The target was a CYTH domain-containing protein.

Target sequence: MGRLEFRFFAQRLPALRQRLLGLYNIRAQEQRTDIYLQHRSCRQSFKLRGGQNLELKLQLGQAGGSERWHPIGSVPLPARGADLTGTFCDADEFPVLQAHQVYASEDMIAAFRGLGHAAITMHKLRVHLSAPGAEIEIAHVNGAPGGPAETLCIEAELAAPIESLRQVLGLESHRCESYPHWLLRQLAAATEAPVRSL

Starting binder: IDRDADYRITVEVNGVATSFEPENPLFEMLELEIEALDMAYGGGATDVNIEFEDDDENDELIRRFSWRDRDGNRVRVRIRRERIRR

Structure prediction before any mutation:
């Protein structure tokens, strides 16, 4: 079962963070390091959660200005190739693995790099807040090629709570953008650096 | 983080400390954590030591950060929860 997600990125969001902390109760705060295995398709999101769990989500729909993301699986590493392939068979791209071989995090990173995916380590400070019918995440992230950034995400089963929160928070003009799409933009921008600035 | 608690932030630069009670403790504590993360992973700082201590039964120390900036200054930040709210 997938959930609707509305997400956007900015360089900094201090005013929004301050406002959210005044309006909603913190459900959790954490630091977490994720490694994104950046696919050319924005409909697929592989990541190593905490560097240990290989996870896949697929974008399988949308409603209003939000995207519906479906969690496919999470496999703790190290794991056997058969288990990884069986869990992630619905992926758009997945490396060919030997069924009986055991793959650790570094092995999977190398395998995805062999398919031309980028591995991007993201250090996150995440604050989770509860709102009526929705969950809100605001995060500060380090590791993308363009430098530090911040992101807001609203997750819900239904579009109406997300639309209501976007109105309350003044976010009607923001376009939804997933981590995979944002990371592709960051990677593209990094390749424009002038040679003579070396 | 307890919204009803009072907090004290101590910032020490090269051994000289200043302590204060933040007006918006949740926001200010997060801004300090953000600065520490940017120092740890954004470059320019050395000797970065970031410790996160959750409140245990009797420990009032919430967060501790330390680093040496590009100018060689030793910066330490401590965030403590105070039990008395009056």
């Amino acid at each position: 079962m997938g959930r609707l997600e509305f997400r956007f990125f900015a360089q900094r969001l201090p005013a929004l963070r301050q406002r959210l902390l005044g309006l909603y109760n913190i459900r959790a705060q954490e630091q977490r390091t994720d490694i994104y295995l950046q696919h050319r398709s924005c409909r697929q999101s592989f990541k190593l959660r905490g560097g240990q769990n290989l996870e896949l989500k697929l974008q399988l729909g949308q409603a209003g200005g939000s995207e519906r993301w479906h969690p496919i699986g999470s496999v703790p590493l190290p794991a056997r190739g058969a288990d990884l392939t069986g869990t992630f068979c619905d992926a758009d791209e997945f490396p060919v693995l030997q069924a009986h071989q055991v793959y650790a995090s570094e092995d999977m990173i190398a395998a995805f790099r062999g398919l031309g995916h980028a591995a991007i380590t993201m250090h996150k400070l995440r604050v989770h807040l509860s709102a009526p019918g929705a969950e809100i995440e605001i995060a500060h992230v380090n590791g993308a090629p363009g430098g530090p950034a911040e992101t807001l995400c609203i997750e819900a089963e239904l579009a109406a709570p997300i639309e209501s929160l976007r109105q309350v928070l003044g976010l009607e003009s923001h376009r939804c953008e997933s981590y995979p799409h944002w990371l592709l933009r960051q990677l593209a921008a990094a390749t424009e650096a002038p040679v003579r600035s070396l | 983080i307890d919204r009803d608690a009072d907090y004290r932030i101590t910032v020490e630069v090269n051994g000289v400390a200043t302590s204060f009670e933040p007006e918006n403790p949740l926001f200010e504590m997060l801004e300090l954590e953000i600065e520490a993360l940017d120092m740890a992973y954004g470059g320019g700082a050395t000797d970065v030591n970031i410790e996160f201590e959750d409140d245990d039964e009797n420990d009032e120390l919430i967060r501790r950060f330390s680093w040496r900036d590009r100018d060689g200054n030793r910066v330490r930040v401590r965030i403590r929860r105070e039990r008395i709210r009056r």

Binding was never measured; every structure and outcome here is a computed prediction.

Trial 1 made F27→R and Y41→F in the binder's helix, where F27 touched target P14 and Q18, and Y41 touched target H123 and N142. The pair probably left the binder binding far less tightly, by prediction, and the start remained the incumbent, or best design so far. No reliable bound arrangement emerged. Either the new charge or the missing hydroxyl could have been responsible.

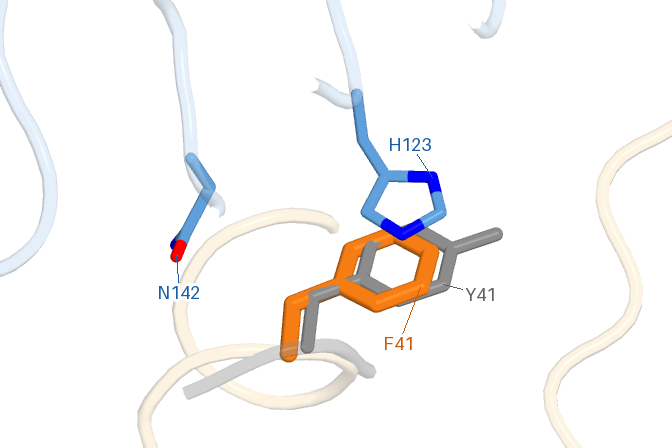
Y41→F beside target H123 and N142, with the old side chain gray, the new one orange and target residues blue. The close-ups each come from a single predicted structure, whose polar contacts are dashed; the discussion ignores those that don't recur across predictions.

Trial 2 made three helix mutations, F27→L, E33→M and L37→F. On the target, F27 touched P14 and Q18, E33 hydrogen-bonded to Q29, and L37 touched Q31 and L125. This form was predicted to grip more tightly and became the incumbent. L27 now met target Q18 and L21, M33 lay against target Q29 and L125, and F37 added target H123, K124 and H140 to leucine's contacts. Broader nonpolar packing around target L125 plausibly helped, though no mutation was tested alone.

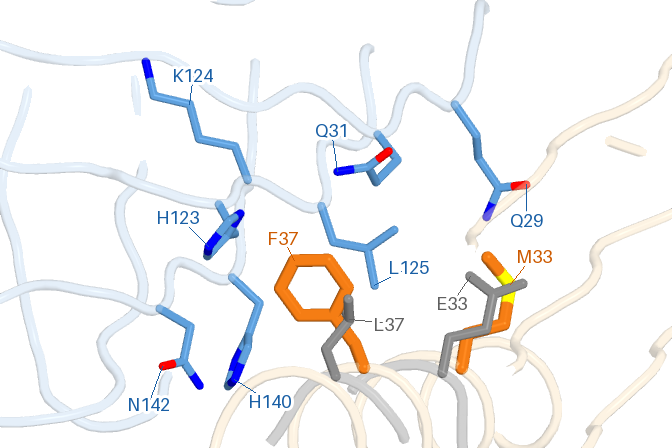
L37→F and E33→M with target Q29, Q31, H123, K124, L125 and H140.

Trial 3 introduced M29→F in the helix and N49→E in the third strand, neither site in steady contact with the target. Under these mutations, predicted binding was far worse. The replacements also made no lasting contact, while binder I1 and M33 lost target Q29 and I1 lost target I26. The harm may have been indirect.

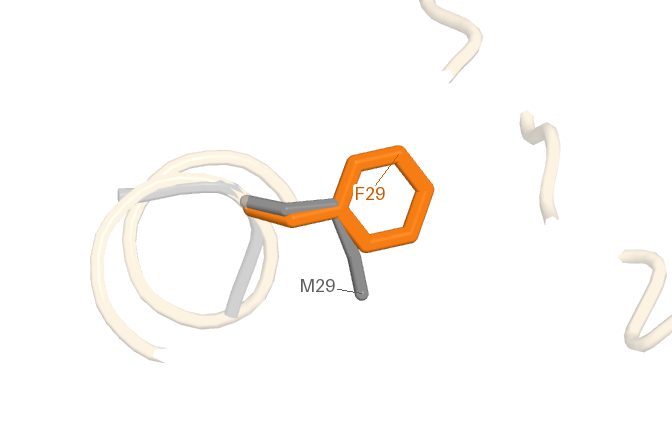
M29→F, with no target residue near enough to draw.

Trial 4 combined D38→F and I50→V. Binder D38 hydrogen-bonded to target H140 and N142 and touched P148, while I50, in the third strand, touched target Q31. The computed result was that they probably left the binder binding far less tightly. No dependable complex appeared. Phenylalanine cannot replace aspartate's hydrogen bonds, making it the likelier cause.

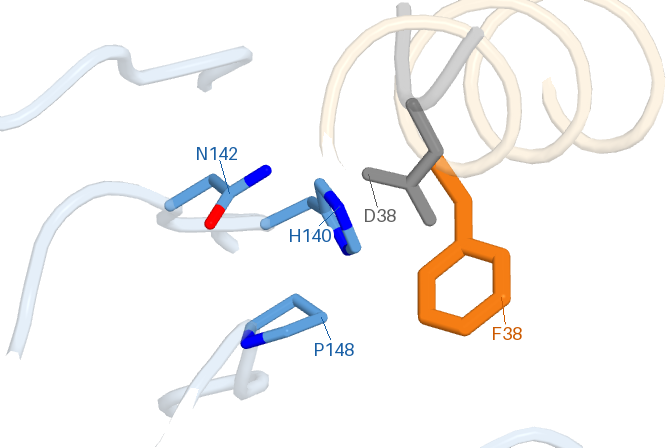
D38→F near target H140, N142 and P148.

Trial 5 made F37→L and Y41→L. The binder's F37 ring covered target Q31, H123, K124, L125 and H140, and Y41 met target H123 and N142. The double-leucine form was predicted to grip far less tightly, and its placement was uncertain. Since the starting binder had docked with L37, suspicion fell on losing Y41, or both rings together.

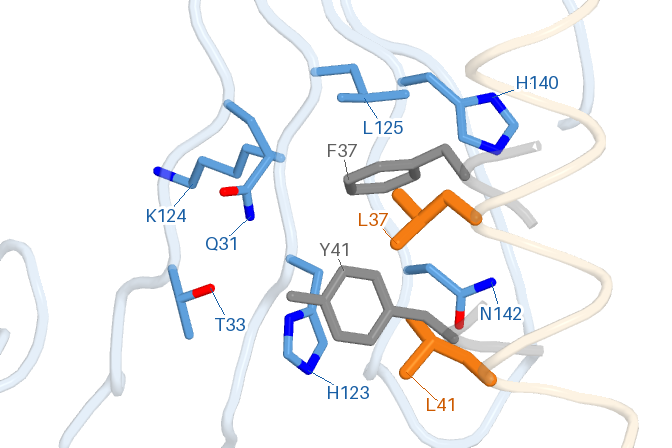
F37→L and Y41→L among target Q31, H123, L125, H140 and N142.

Trial 6 paired L27→D with Y41→Q. Binder L27 rested on target Q18 and L21, and Y41 on target H123 and N142. Under this pair, modelled binding was far worse, with no convincing docked structure. Burying a carboxylate against leucine is costly, and glutamine lacks tyrosine's broad face, so either could have hurt.

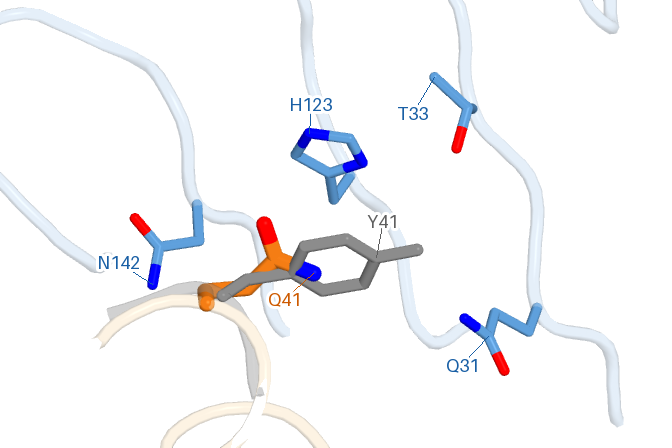
Y41→Q with target Q31, T33, H123 and N142.

Trial 7 made M29→F in the helix, E60→R in the fourth strand and R70→A in a loop. None of the old residues steadily touched the target. By prediction, the trio probably left the binder binding far less tightly. The new residues gained no contacts, and binder M33 lost target Q29. Sharing M29→F with trial 3 made that mutation suspect, but the contacts explained little.

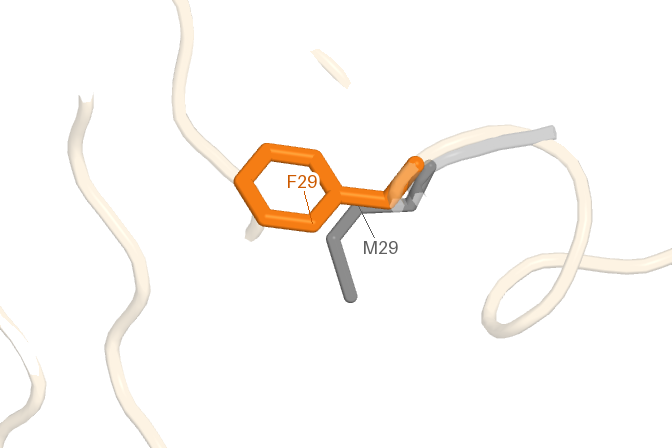
M29→F, without any target residue in drawing range.

Trial 8 brought I1→Y, D38→H and F52→Y. Binder I1 touched target I26 and Q29, D38 bonded to target H140 and N142, and F52, in the third strand, covered target Q29, E30, Q31 and L125. This form was expected to grip far less tightly. Y1 had no stable partner, H38 and Y52 only grazed the target, and binder R63 lost its hydrogen bond to target Q29. The larger side chains perhaps fitted poorly.

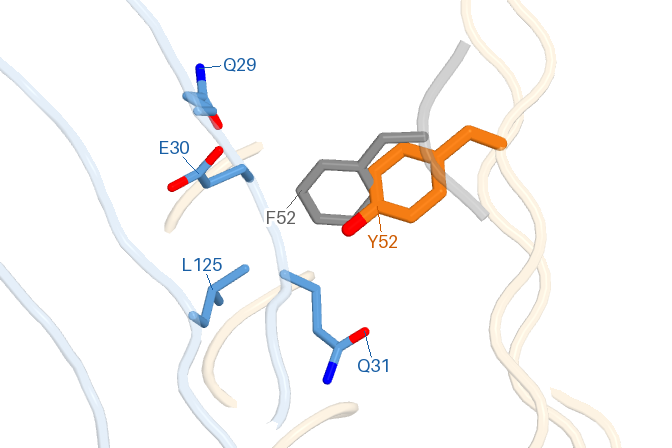
F52→Y beside target Q29, E30, Q31 and L125.

Trial 9 made L26→I and F37→W in the helix. Binder L26 touched target L21 and I26, and F37 touched target Q31, H123 through L125, and H140. Under these mutations, computed binding was far worse. The new isoleucine kept only target L21, while W37 hydrogen-bonded to the backbone of target H123 but lost H140. The added bond apparently could not repay the lost packing.

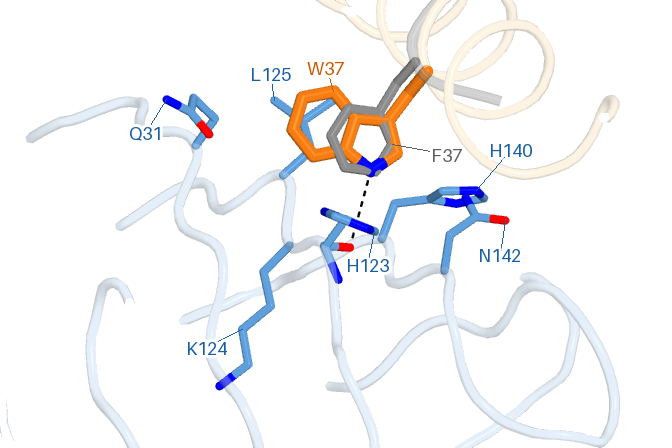
F37→W with target Q31, H123, K124, L125 and H140.

Trial 10 combined Y7→F, M33→Q and I34→P. Binder Y7, in the first strand, had no steady target partner; M33 touched target Q29 and L125, and I34 target R17 and H140. These probably left the binder binding far less tightly, as modelled. No trustworthy arrangement was found. Proline lacks the backbone hydrogen that a helix needs and may have distorted this one.

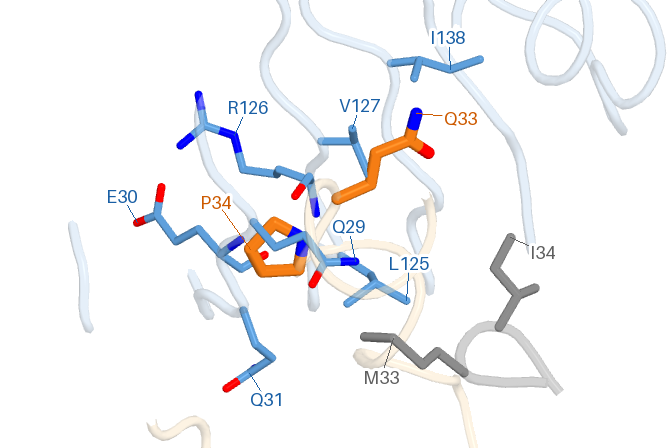
M33→Q and I34→P, laid onto the earlier design's pose, near target Q29, L125, V127 and I138.

Trial 11 made N24→E in a loop and E60→R in the fourth strand, both sites lacking steady target contact. This form was predicted to grip more tightly, and both mutations joined the incumbent. Neither new residue engaged the target, although binder L30 gained target V127 and M33 lost target Q29. The contacts gave no clear reason; altered surface charges may have acted indirectly.

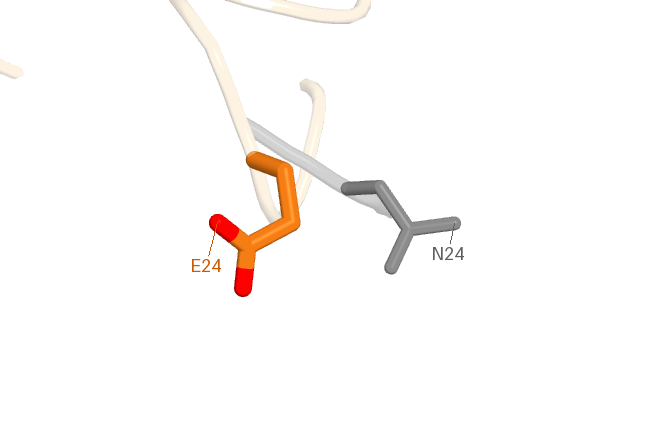
N24→E, with no target residue close enough to show.

Trial 12 made D38→S and R63→E. Binder D38 hydrogen-bonded to target H140 and N142, and R63, in the fourth strand, to target Q29. Under the pair, predicted binding was far worse, and the binder could not be placed reliably. Serine is shorter than aspartate, and glutamate cannot donate hydrogen bonds as arginine does, so both links may have broken.

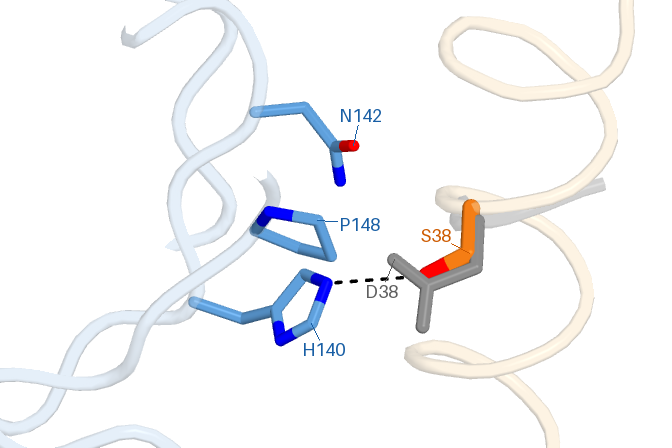
D38→S near target H140, N142 and P148.

Trial 13 introduced I1→W, L30→M and Y41→T. Binder I1 touched target I26 and Q29, L30 target R17 and V127, and Y41 target H123 and N142. The prediction was that they probably left the binder binding less tightly. W1 kept the same partners, and M30 traded target R17 for L21. T41 touched target H123 and hydrogen-bonded to N142, which lost its bond to binder D38. That exchange, or the missing ring, may have been costly.

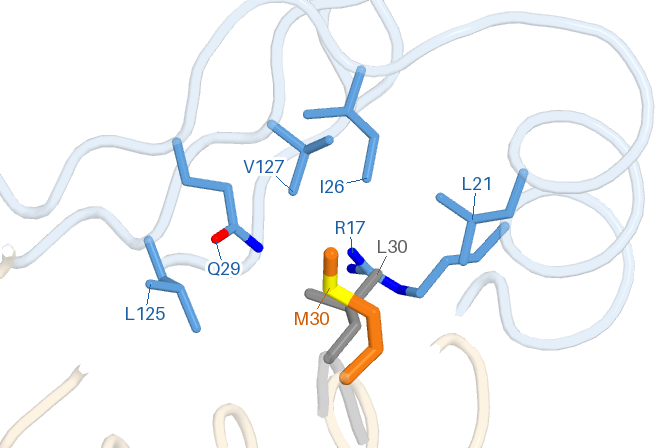
L30→M among target R17, L21, I26 and V127.

Trial 14 made I34→V, F37→Y and D38→E along the helix. I34 touched target R17 and H140, F37 target H123 through L125, and D38 bonded to target H140 and N142. This form was computed to grip far less tightly. Y37 gained hydrogen bonds to target Q31 and the K124 backbone, but V34 lost target R17 and E38 lost target N142. Even among similar side chains, exact size seemed to matter.

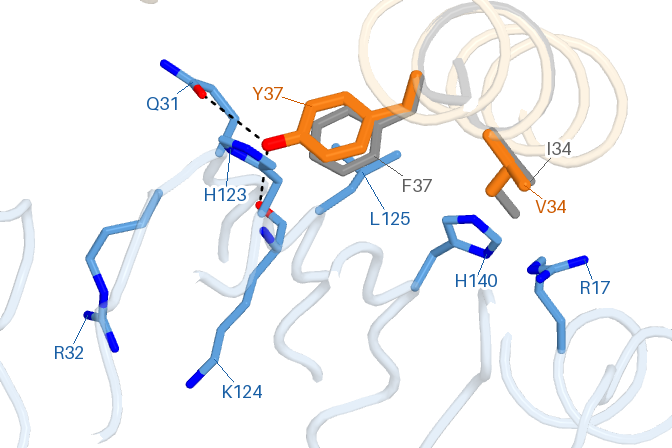
F37→Y and I34→V with target R17, Q31, H123, K124, L125 and H140.

Trial 15 combined R3→Q, L30→F and F52→M. Binder R3, in a loop, hydrogen-bonded to the backbone of target L21 and Y24; L30 touched target R17 and V127, and F52 target Q29 through Q31 and L125. Under these mutations, expected binding was worse. Q3 let go, F30 added target L21, I26 and Q29, and M52 kept the ring's partners. Binder I34 lost target R17. Lost backbone bonds or crowding by F30 could have contributed.

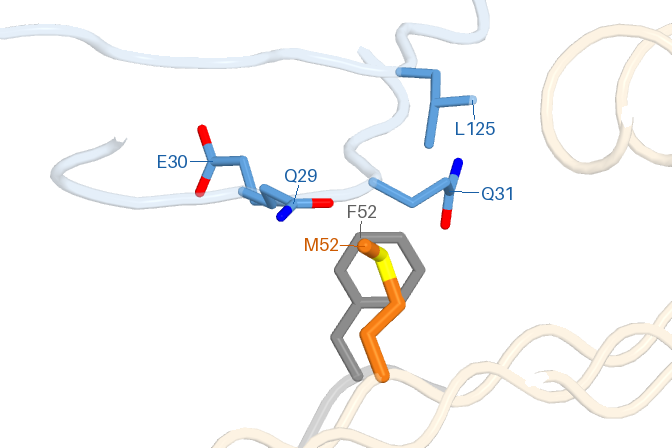
F52→M beside target Q29, E30, Q31 and L125.

Trial 16 paired R3→V with M29→L. Binder R3 held the backbone of target L21 and Y24, while M29 only brushed target Q29. In the modelled complex, the pair probably left the binder binding less tightly. Neither replacement held a contact, and binder I1 lost target Q29. Valine's inability to form side-chain hydrogen bonds was one possible reason, though every variant replacing M29 had also fared worse.

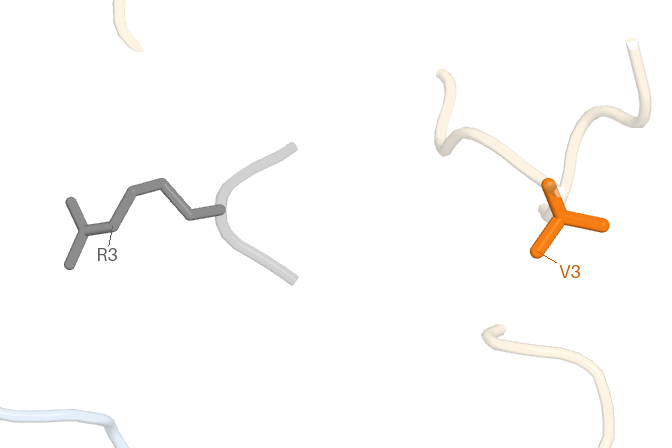
R3→V, with the old binder laid onto the new pose and no target residue near enough to draw.

Trial 17 made M39→G in the helix and R70→A in a loop, where neither old residue steadily met the target. This form was predicted to grip more tightly and became the incumbent. The new residues made no steady contacts either, and binder R3 lost its bond to target Y24, suggesting that bond was dispensable. The contacts did not explain the gain.

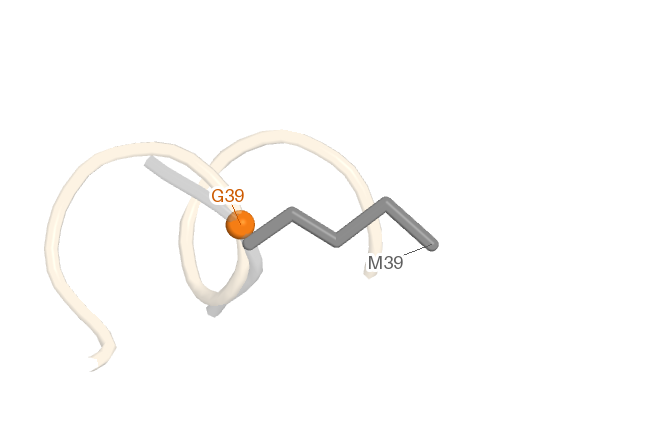
M39→G, with no target residue within drawing distance.

That design was the best overall, predicted to bind far better than the start. It carried N24→E, F27→L, E33→M, L37→F, M39→G, E60→R and R70→A.

Final binder: IDRDADYRITVEVNGVATSFEPEEPLLEMLELMIEAFDGAYGGGATDVNIEFEDDDENDRLIRRFSWRDADGNRVRVRIRRERIRR

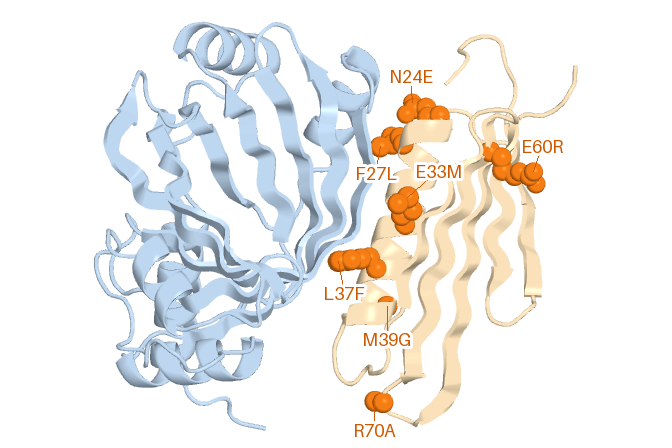
The final complex, target pale blue and binder pale orange, with side chains that differ from the start as orange spheres.

The predictions favored a binder helix with a largely nonpolar face. Aliphatic residues suited positions 27, 30, 33 and 34: L27 against target R17, Q18 and L21, L30 against target R17 and V127, M33 against target L125, and I34 against target R17 and H140. The binder's F37 and Y41 supplied rings around target H123. Polar anchors completed the face, with binder E31 forming a salt bridge to target R17 and the short carboxylate of D38 bonding to target H140 and N142. From the binder's strands, nonpolar I50 and F52 covered target Q31, and R63 hydrogen-bonded to target Q29.

The predictions disfavored variants that replaced binder R3, M29, D38, Y41 or F52, enlarged F37, or put charge at 27 or proline at 34. Extra hydrogen bonds at 37 did not rescue designs that lost contacts elsewhere. Because mutations always came in groups, each of these single-position preferences remained an inference.